# A nanobody and a Porphyromonas DUF4377 protein, swap by swap

Target, a DUF4377 domain-containing protein from Porphyromonas (possibly a single domain of it): MNNTIEEDWTEDITILVASDIVDFYPFENNGIPTKGIKVKEESDKVWKSLPVTFIAGFNYESGYEYKLQVLKNHLARHPMDGLAYSYSLKEIIYKKKVVNIP

Starting nanobody: QVQLQESGGGLVQPGGSLRLSCAASGSTVSFNIMGWYRQDPGKGRELVALILRGGSAHYAGSVKGRFTISRDNAKNTVYLEMSSLKPEDTAVYYCNAFLLGRGGYAGNFWGQGTQVTVSS

Residues are numbered sequentially along each chain, not by an antibody scheme. Every structure here is computed, as is the effect of every swap; nothing is measured.

The site combines strands and loops. The target's strands contribute T10, F24, L71, N73 and S86, while its loops supply D8, F27, the T53–G57 stretch, L75 and D81–A84. The nanobody's CDR1 and CDR2 lie along the side bearing D8, L71, N73 and L75, and CDR3 spreads across the target's F27, F54 and L83. Each step alters the running best, initially the starting nanobody, and is compared with it.

## CDR3 and the surface around target F54

Step 1, F98L in CDR3, leaves the prediction essentially unchanged. The phenylalanine rests against target F54, A56 and S86, whereas leucine only grazes target L75 and S86. Contacts shift elsewhere, with binder I33 reaching target L75, which may compensate for the smaller side chain. F98 stays.

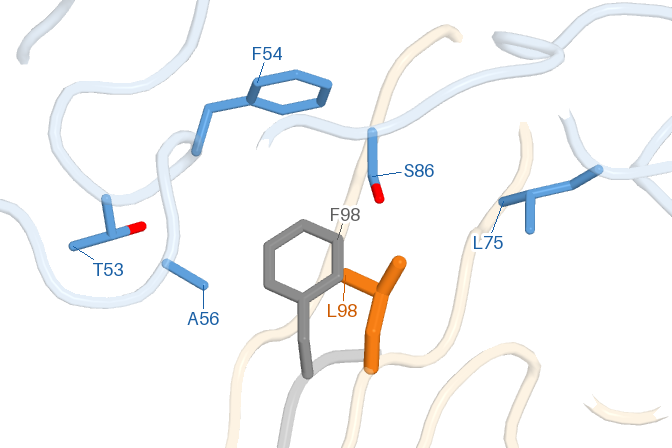
F98L near target F54, A56 and S86, with the old side chain gray, the new one orange and target residues blue. Only one of the repeated predictions is pictured each time, with dashes for its possible hydrogen bonds; the text counts only contacts that most of the models share.

Step 2 tries G103Y in CDR3, with no clear predicted effect. Glycine makes a backbone hydrogen bond with target F27. Tyrosine instead lies against target E28 and D81 and bonds to D81 through its backbone, while binder R102 loses its salt bridge to E28. This looks like an even trade, and glycine is kept.

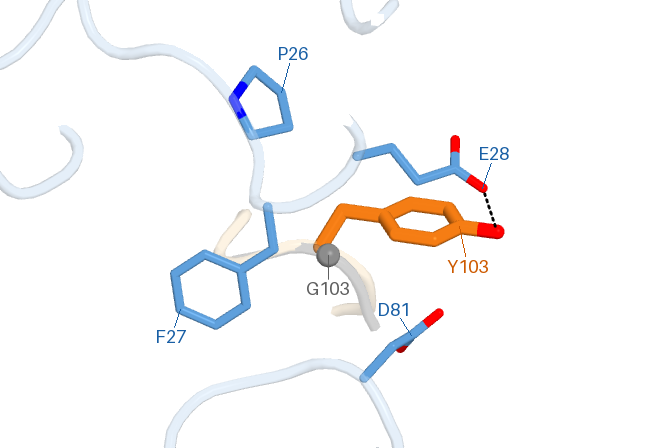
G103Y with target F27, E28 and D81.

Step 3, I33F+L50E, brings a large predicted loss. Originally, I33 in CDR1 touches target N73, and L50 in CDR2 touches target L71. The variant cannot be placed reliably, so its contacts are unknown. A bulky ring might crowd the strand, and a carboxylate is a poor partner for leucine, but neither swap is tested alone. Both are dropped.

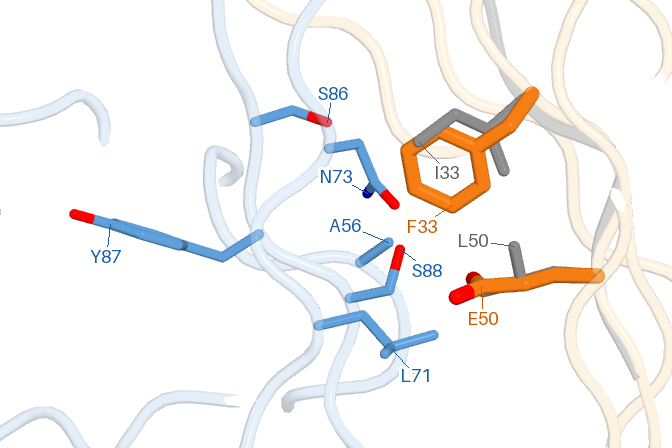
I33F+L50E laid onto the earlier design's pose, near target L71, N73 and S86.

In step 4, N108Y in CDR3 gives a predicted loss. Asparagine sits against target T53, while tyrosine settles on target F54 and A56. Binder F98 loses touch with F54, and framework Y37 loses its hydrogen bond to the backbone of target L89. The ring may be disturbing its neighbours, and N108 remains.

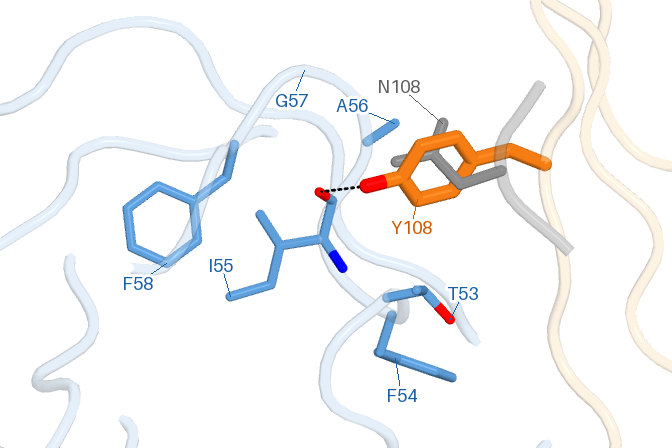
N108Y beside target T53, F54 and A56.

Step 5 makes the CDR3 swap L100I, for a predicted gain. Leucine touches target F54, L75 and L83; isoleucine keeps L75 and L83 but exchanges F54 for H78. Binder I33, Y37 and R102 pick up target L75, A56 and P79, respectively, although Y37 gives up its bond to L89. The two side chains are equally large and both nonpolar, so shape is the likely advantage. I100 joins the running best.

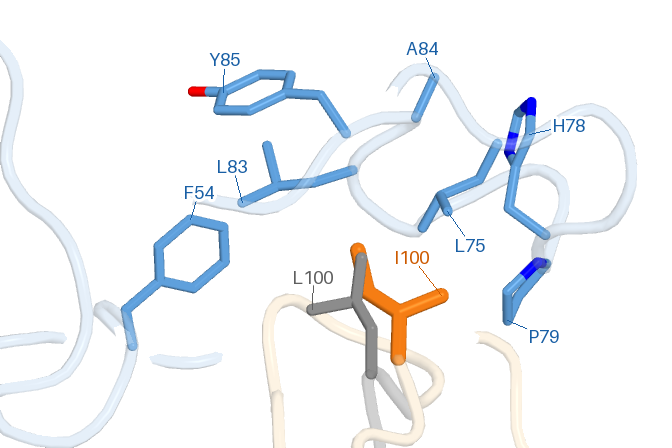
L100I among target F54, L75, H78 and L83.

## CDR2 and its neighbours across the site

Step 6, L52I in CDR2, produces a predicted loss. Leucine spans target D8 and T10, but isoleucine reaches only D8. Farther away, binder N108 loses the hydrogen bond to the target F54 backbone and the contact with A56 that it has in the running best. Branching close to the backbone may fit poorly here, so L52 stays.

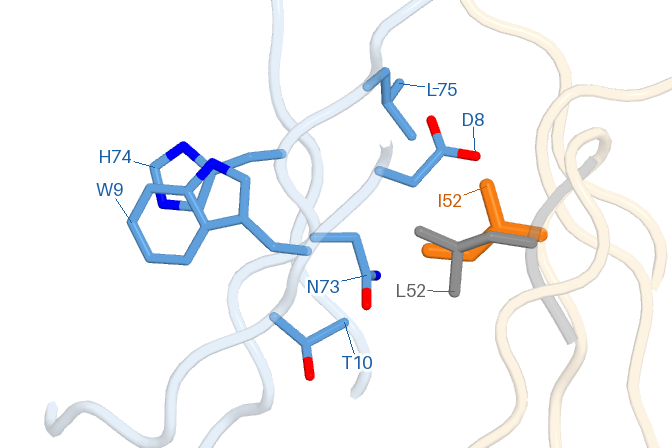
L52I facing target D8, T10 and N73.

Step 7 pairs swaps in CDR1 and CDR3, S30A+N96M, and the result is a predicted loss. Position 30 has no lasting target contact either way. Methionine presses on target A56, which asparagine only skims, while binder Y37 loses A56 and N108 loses its bond to target F54. Crowding around A56 is plausible, though the swaps are not separated. Neither is kept.

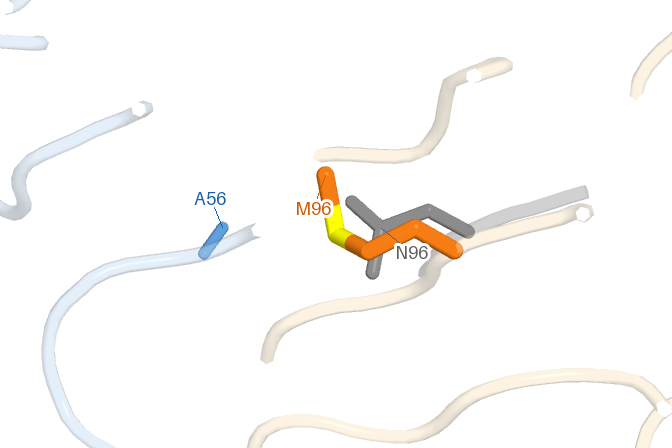
N96M next to target A56.

For step 8, G104H in CDR3, the prediction holds level. Glycine lies at the fringe of target F24, P51 and D81, and histidine extends to target L83. A fairly polar ring may earn little against that nonpolar side chain. The running best keeps glycine.

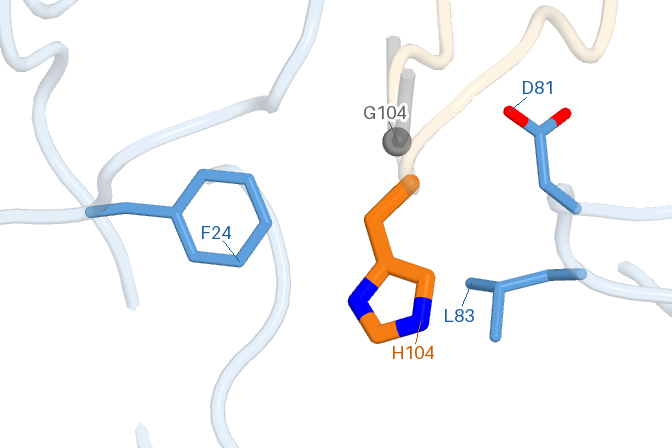
G104H with target F24, D81 and L83.

A predicted loss follows step 9, L52V. Like isoleucine, valine retains target D8 and misses T10, and binder N108 again loses its hold on target F54 and A56. The backbone of binder G54 also lets go of D8. Valine and isoleucine both branch at the beta carbon, which strengthens the inference that this shape is unsuitable. Leucine is retained.

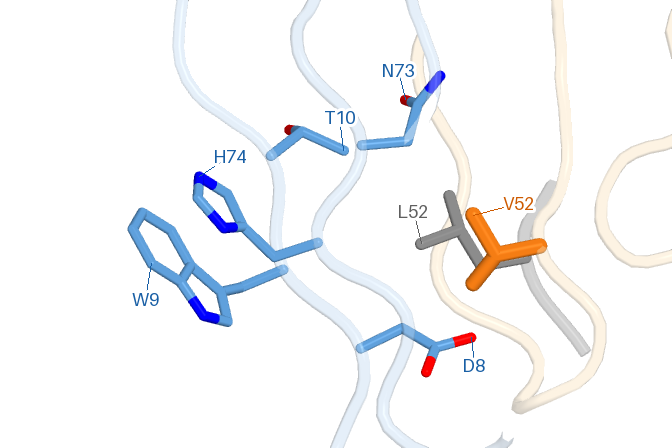
L52V near target D8, T10 and N73.

Step 10, N32Q+L52Q, comes out about even in the prediction. In CDR1, Q32 keeps the contact with target L75 but lacks the hydrogen bond N32 makes to the target R77 backbone. Q52 touches target D8 without T10, and binder I100 adds target P79 and G82. Missing T10 therefore need not bring a net loss. Glutamine's unbranched beta carbon may be easier to accommodate, though the paired swap could mask a cost. Neither is carried forward.

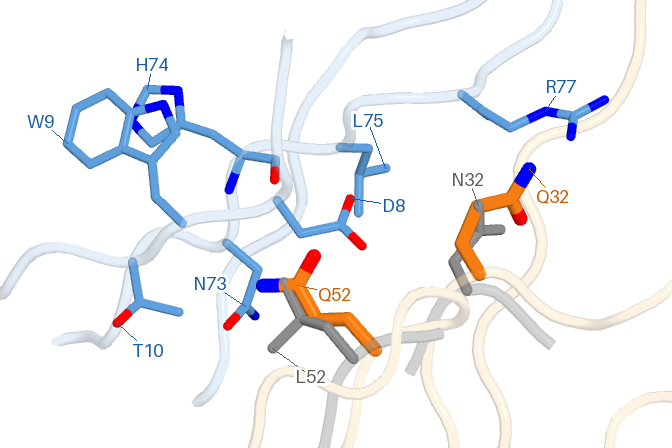
L52Q+N32Q with target D8, T10, L75 and R77.

Step 11, S30G in CDR1, makes no appreciable predicted difference. Neither residue contacts the target consistently, so removing the side chain probably takes little from the interface. S30 stays.

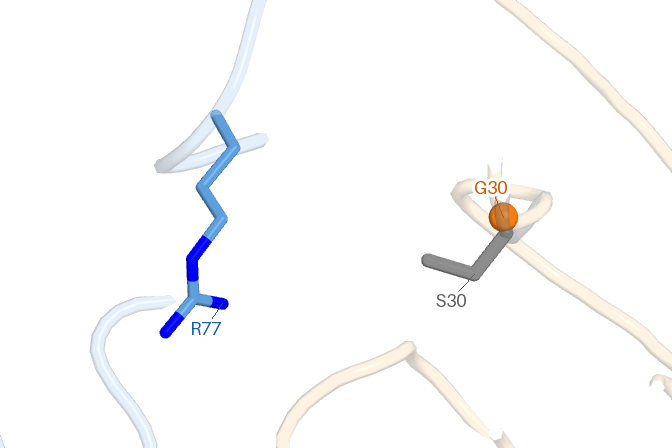
S30G with target R77.

## The CDR3 tip and the CDR2 edge

Step 12 introduces G104L and yields a predicted gain. Where glycine only brushes the surface, leucine nestles against target F24 and L83. Next door, binder G103 gives up its bond to target F27 and pairs with the D81 backbone. Histidine also reached L83 and produced that D81 pairing without a gain, so the likely benefit is a nonpolar side chain bridging both hydrophobic residues. L104 enters the running best.

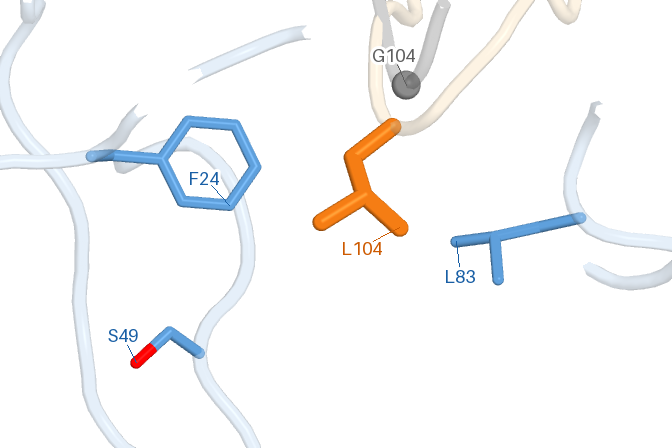
G104L alongside target F24 and L83.

With L52F+G107A, step 13 delivers a predicted gain. Phenylalanine keeps target D8 and T10 and extends to N73 and L75. Position 107 in CDR3 has no persistent target contact before or after. Binder Y37 gains a hydrogen bond to target S88, while binder L50, G54 and I100 lose their links to target L71, D8 and H78. The ring's wider coverage is an appealing explanation, but alanine could also help by stiffening CDR3. Both swaps are carried forward and share the credit.

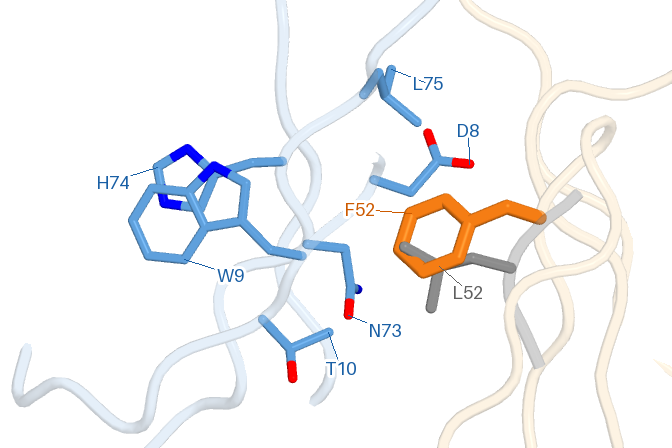
L52F with target D8, T10, N73 and L75.

Step 14, R53K in CDR2, is neutral in the prediction. Arginine only just reaches target R77, while lysine lies against it. The swap still leaves one positive charge near another, which may be why the closer contact brings nothing. R53 is kept.

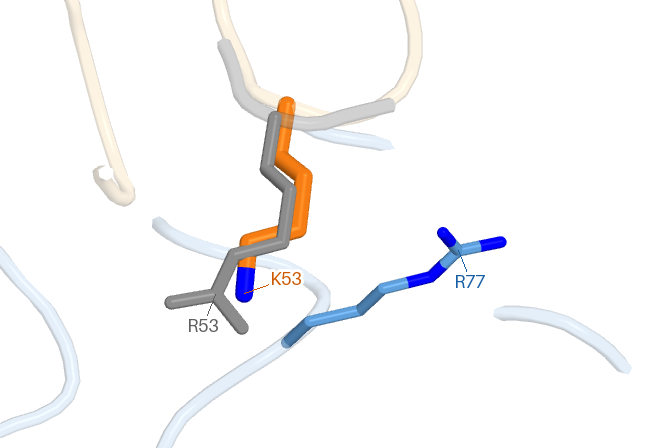
R53K beside target R77.

## The target's T53–G57 loop and the L75–L83 patch

Step 15, H58Y+N108Q, results in a predicted loss. In CDR2, Y58 keeps histidine's contact with target L71 and adds a hydrogen bond to target K90. N108 bonds to the backbone of target T53 and F54, whereas the longer Q108 bonds to that of T53, I55 and G57. Meanwhile, binder Y37 loses target S88 and framework W110 loses target A56. New hydrogen bonds need not offset a disturbed fit, though the cost cannot be assigned to either swap. Both are set aside.

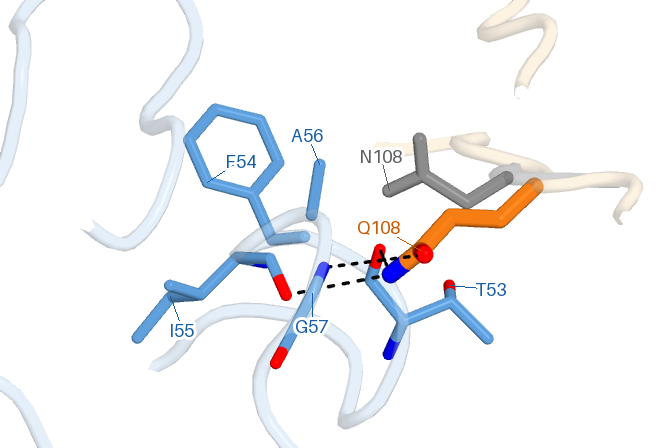
N108Q along target T53, F54, I55, A56 and G57.

Step 16 returns to N108Y on the current running best and gives a predicted loss. Tyrosine touches target F54 and A56 and bonds to the target Y87 backbone, but gives up asparagine's bonds to T53 and F54. As in step 4, binder F98 loses contact with F54. The repeat suggests that this position has little room for a ring, and N108 stays.

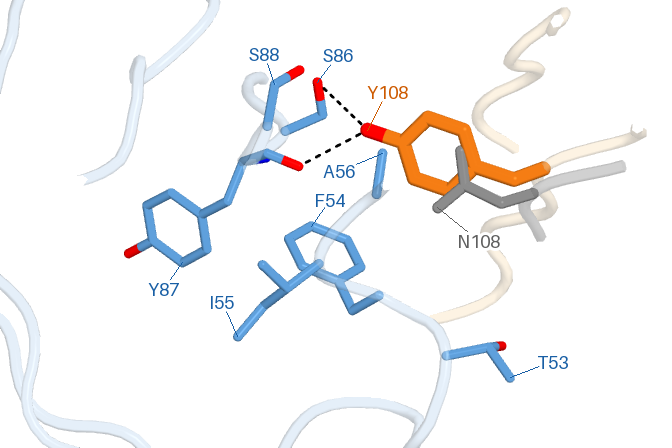
N108Y with target T53, F54, A56 and Y87.

In step 17, I100R causes a large predicted loss. Isoleucine sits against the side chains of target L75 and L83. Arginine touches target F54 and L75 and hydrogen-bonds to the L83 backbone, while binder Y37, F98 and N108 all lose interactions. A long, charged side chain among nonpolar residues probably pays more for shedding water than that bond returns. I100 is retained.

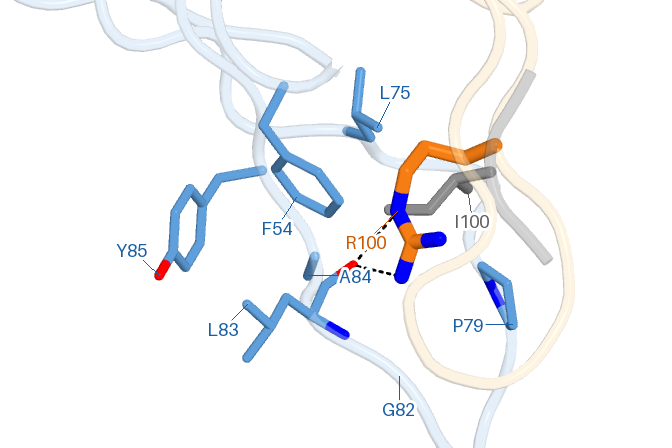
I100R among target F54, L75 and L83.

## What this target wants from a binder

The overall best is the design from step 13, carrying L52F+L100I+G104L+G107A. It shows a large predicted gain over the start, and its interface is modelled with confidence.

Final nanobody: QVQLQESGGGLVQPGGSLRLSCAASGSTVSFNIMGWYRQDPGKGRELVALIFRGGSAHYAGSVKGRFTISRDNAKNTVYLEMSSLKPEDTAVYYCNAFLIGRGLYAANFWGQGTQVTVSS

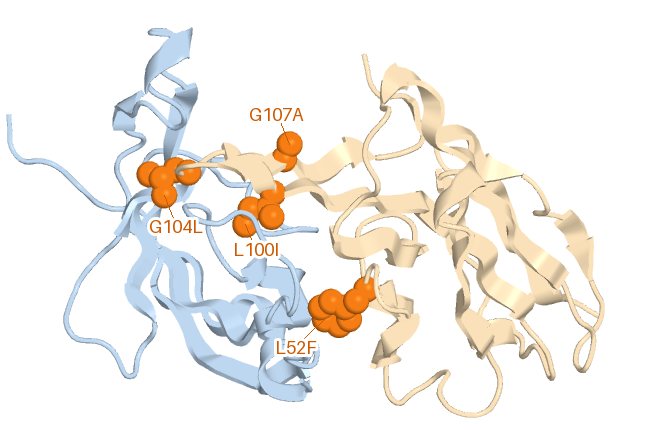
The final complex, with the target pale blue, the binder pale orange and side chains that differ from the start as orange spheres.

The predictions favor nonpolar side chains in CDR3 around target L83: isoleucine at binder position 100, also touching target L75, and leucine at 104, also touching target F24 and P26. At binder 52 they favor phenylalanine across target D8, T10, N73 and L75, with the caveat that it is tested only together with A107.

Polar contacts surround these patches. The predictions favor keeping the compact binder N108, whose amide meets the backbone of target T53 and F54. In the final model, binder N32 bonds to the target R77 backbone, Y37 bonds to target S88, and R102 forms a salt bridge with target D81, although no step tests these alone. Binder I33, H58, F98 and W110 complete the contact surface. The single swaps tried at binder 30, 53, 98 and 103 make little predicted difference.

The predictions argue against arginine at binder 100, beta-branched residues at 52 and tyrosine at 108. They also disfavor I33F+L50E strongly, and S30A+N96M and H58Y+N108Q more moderately, in each case as a pair. Across this site, they favor side chains whose shape and polarity suit the local surface over those that merely add contacts.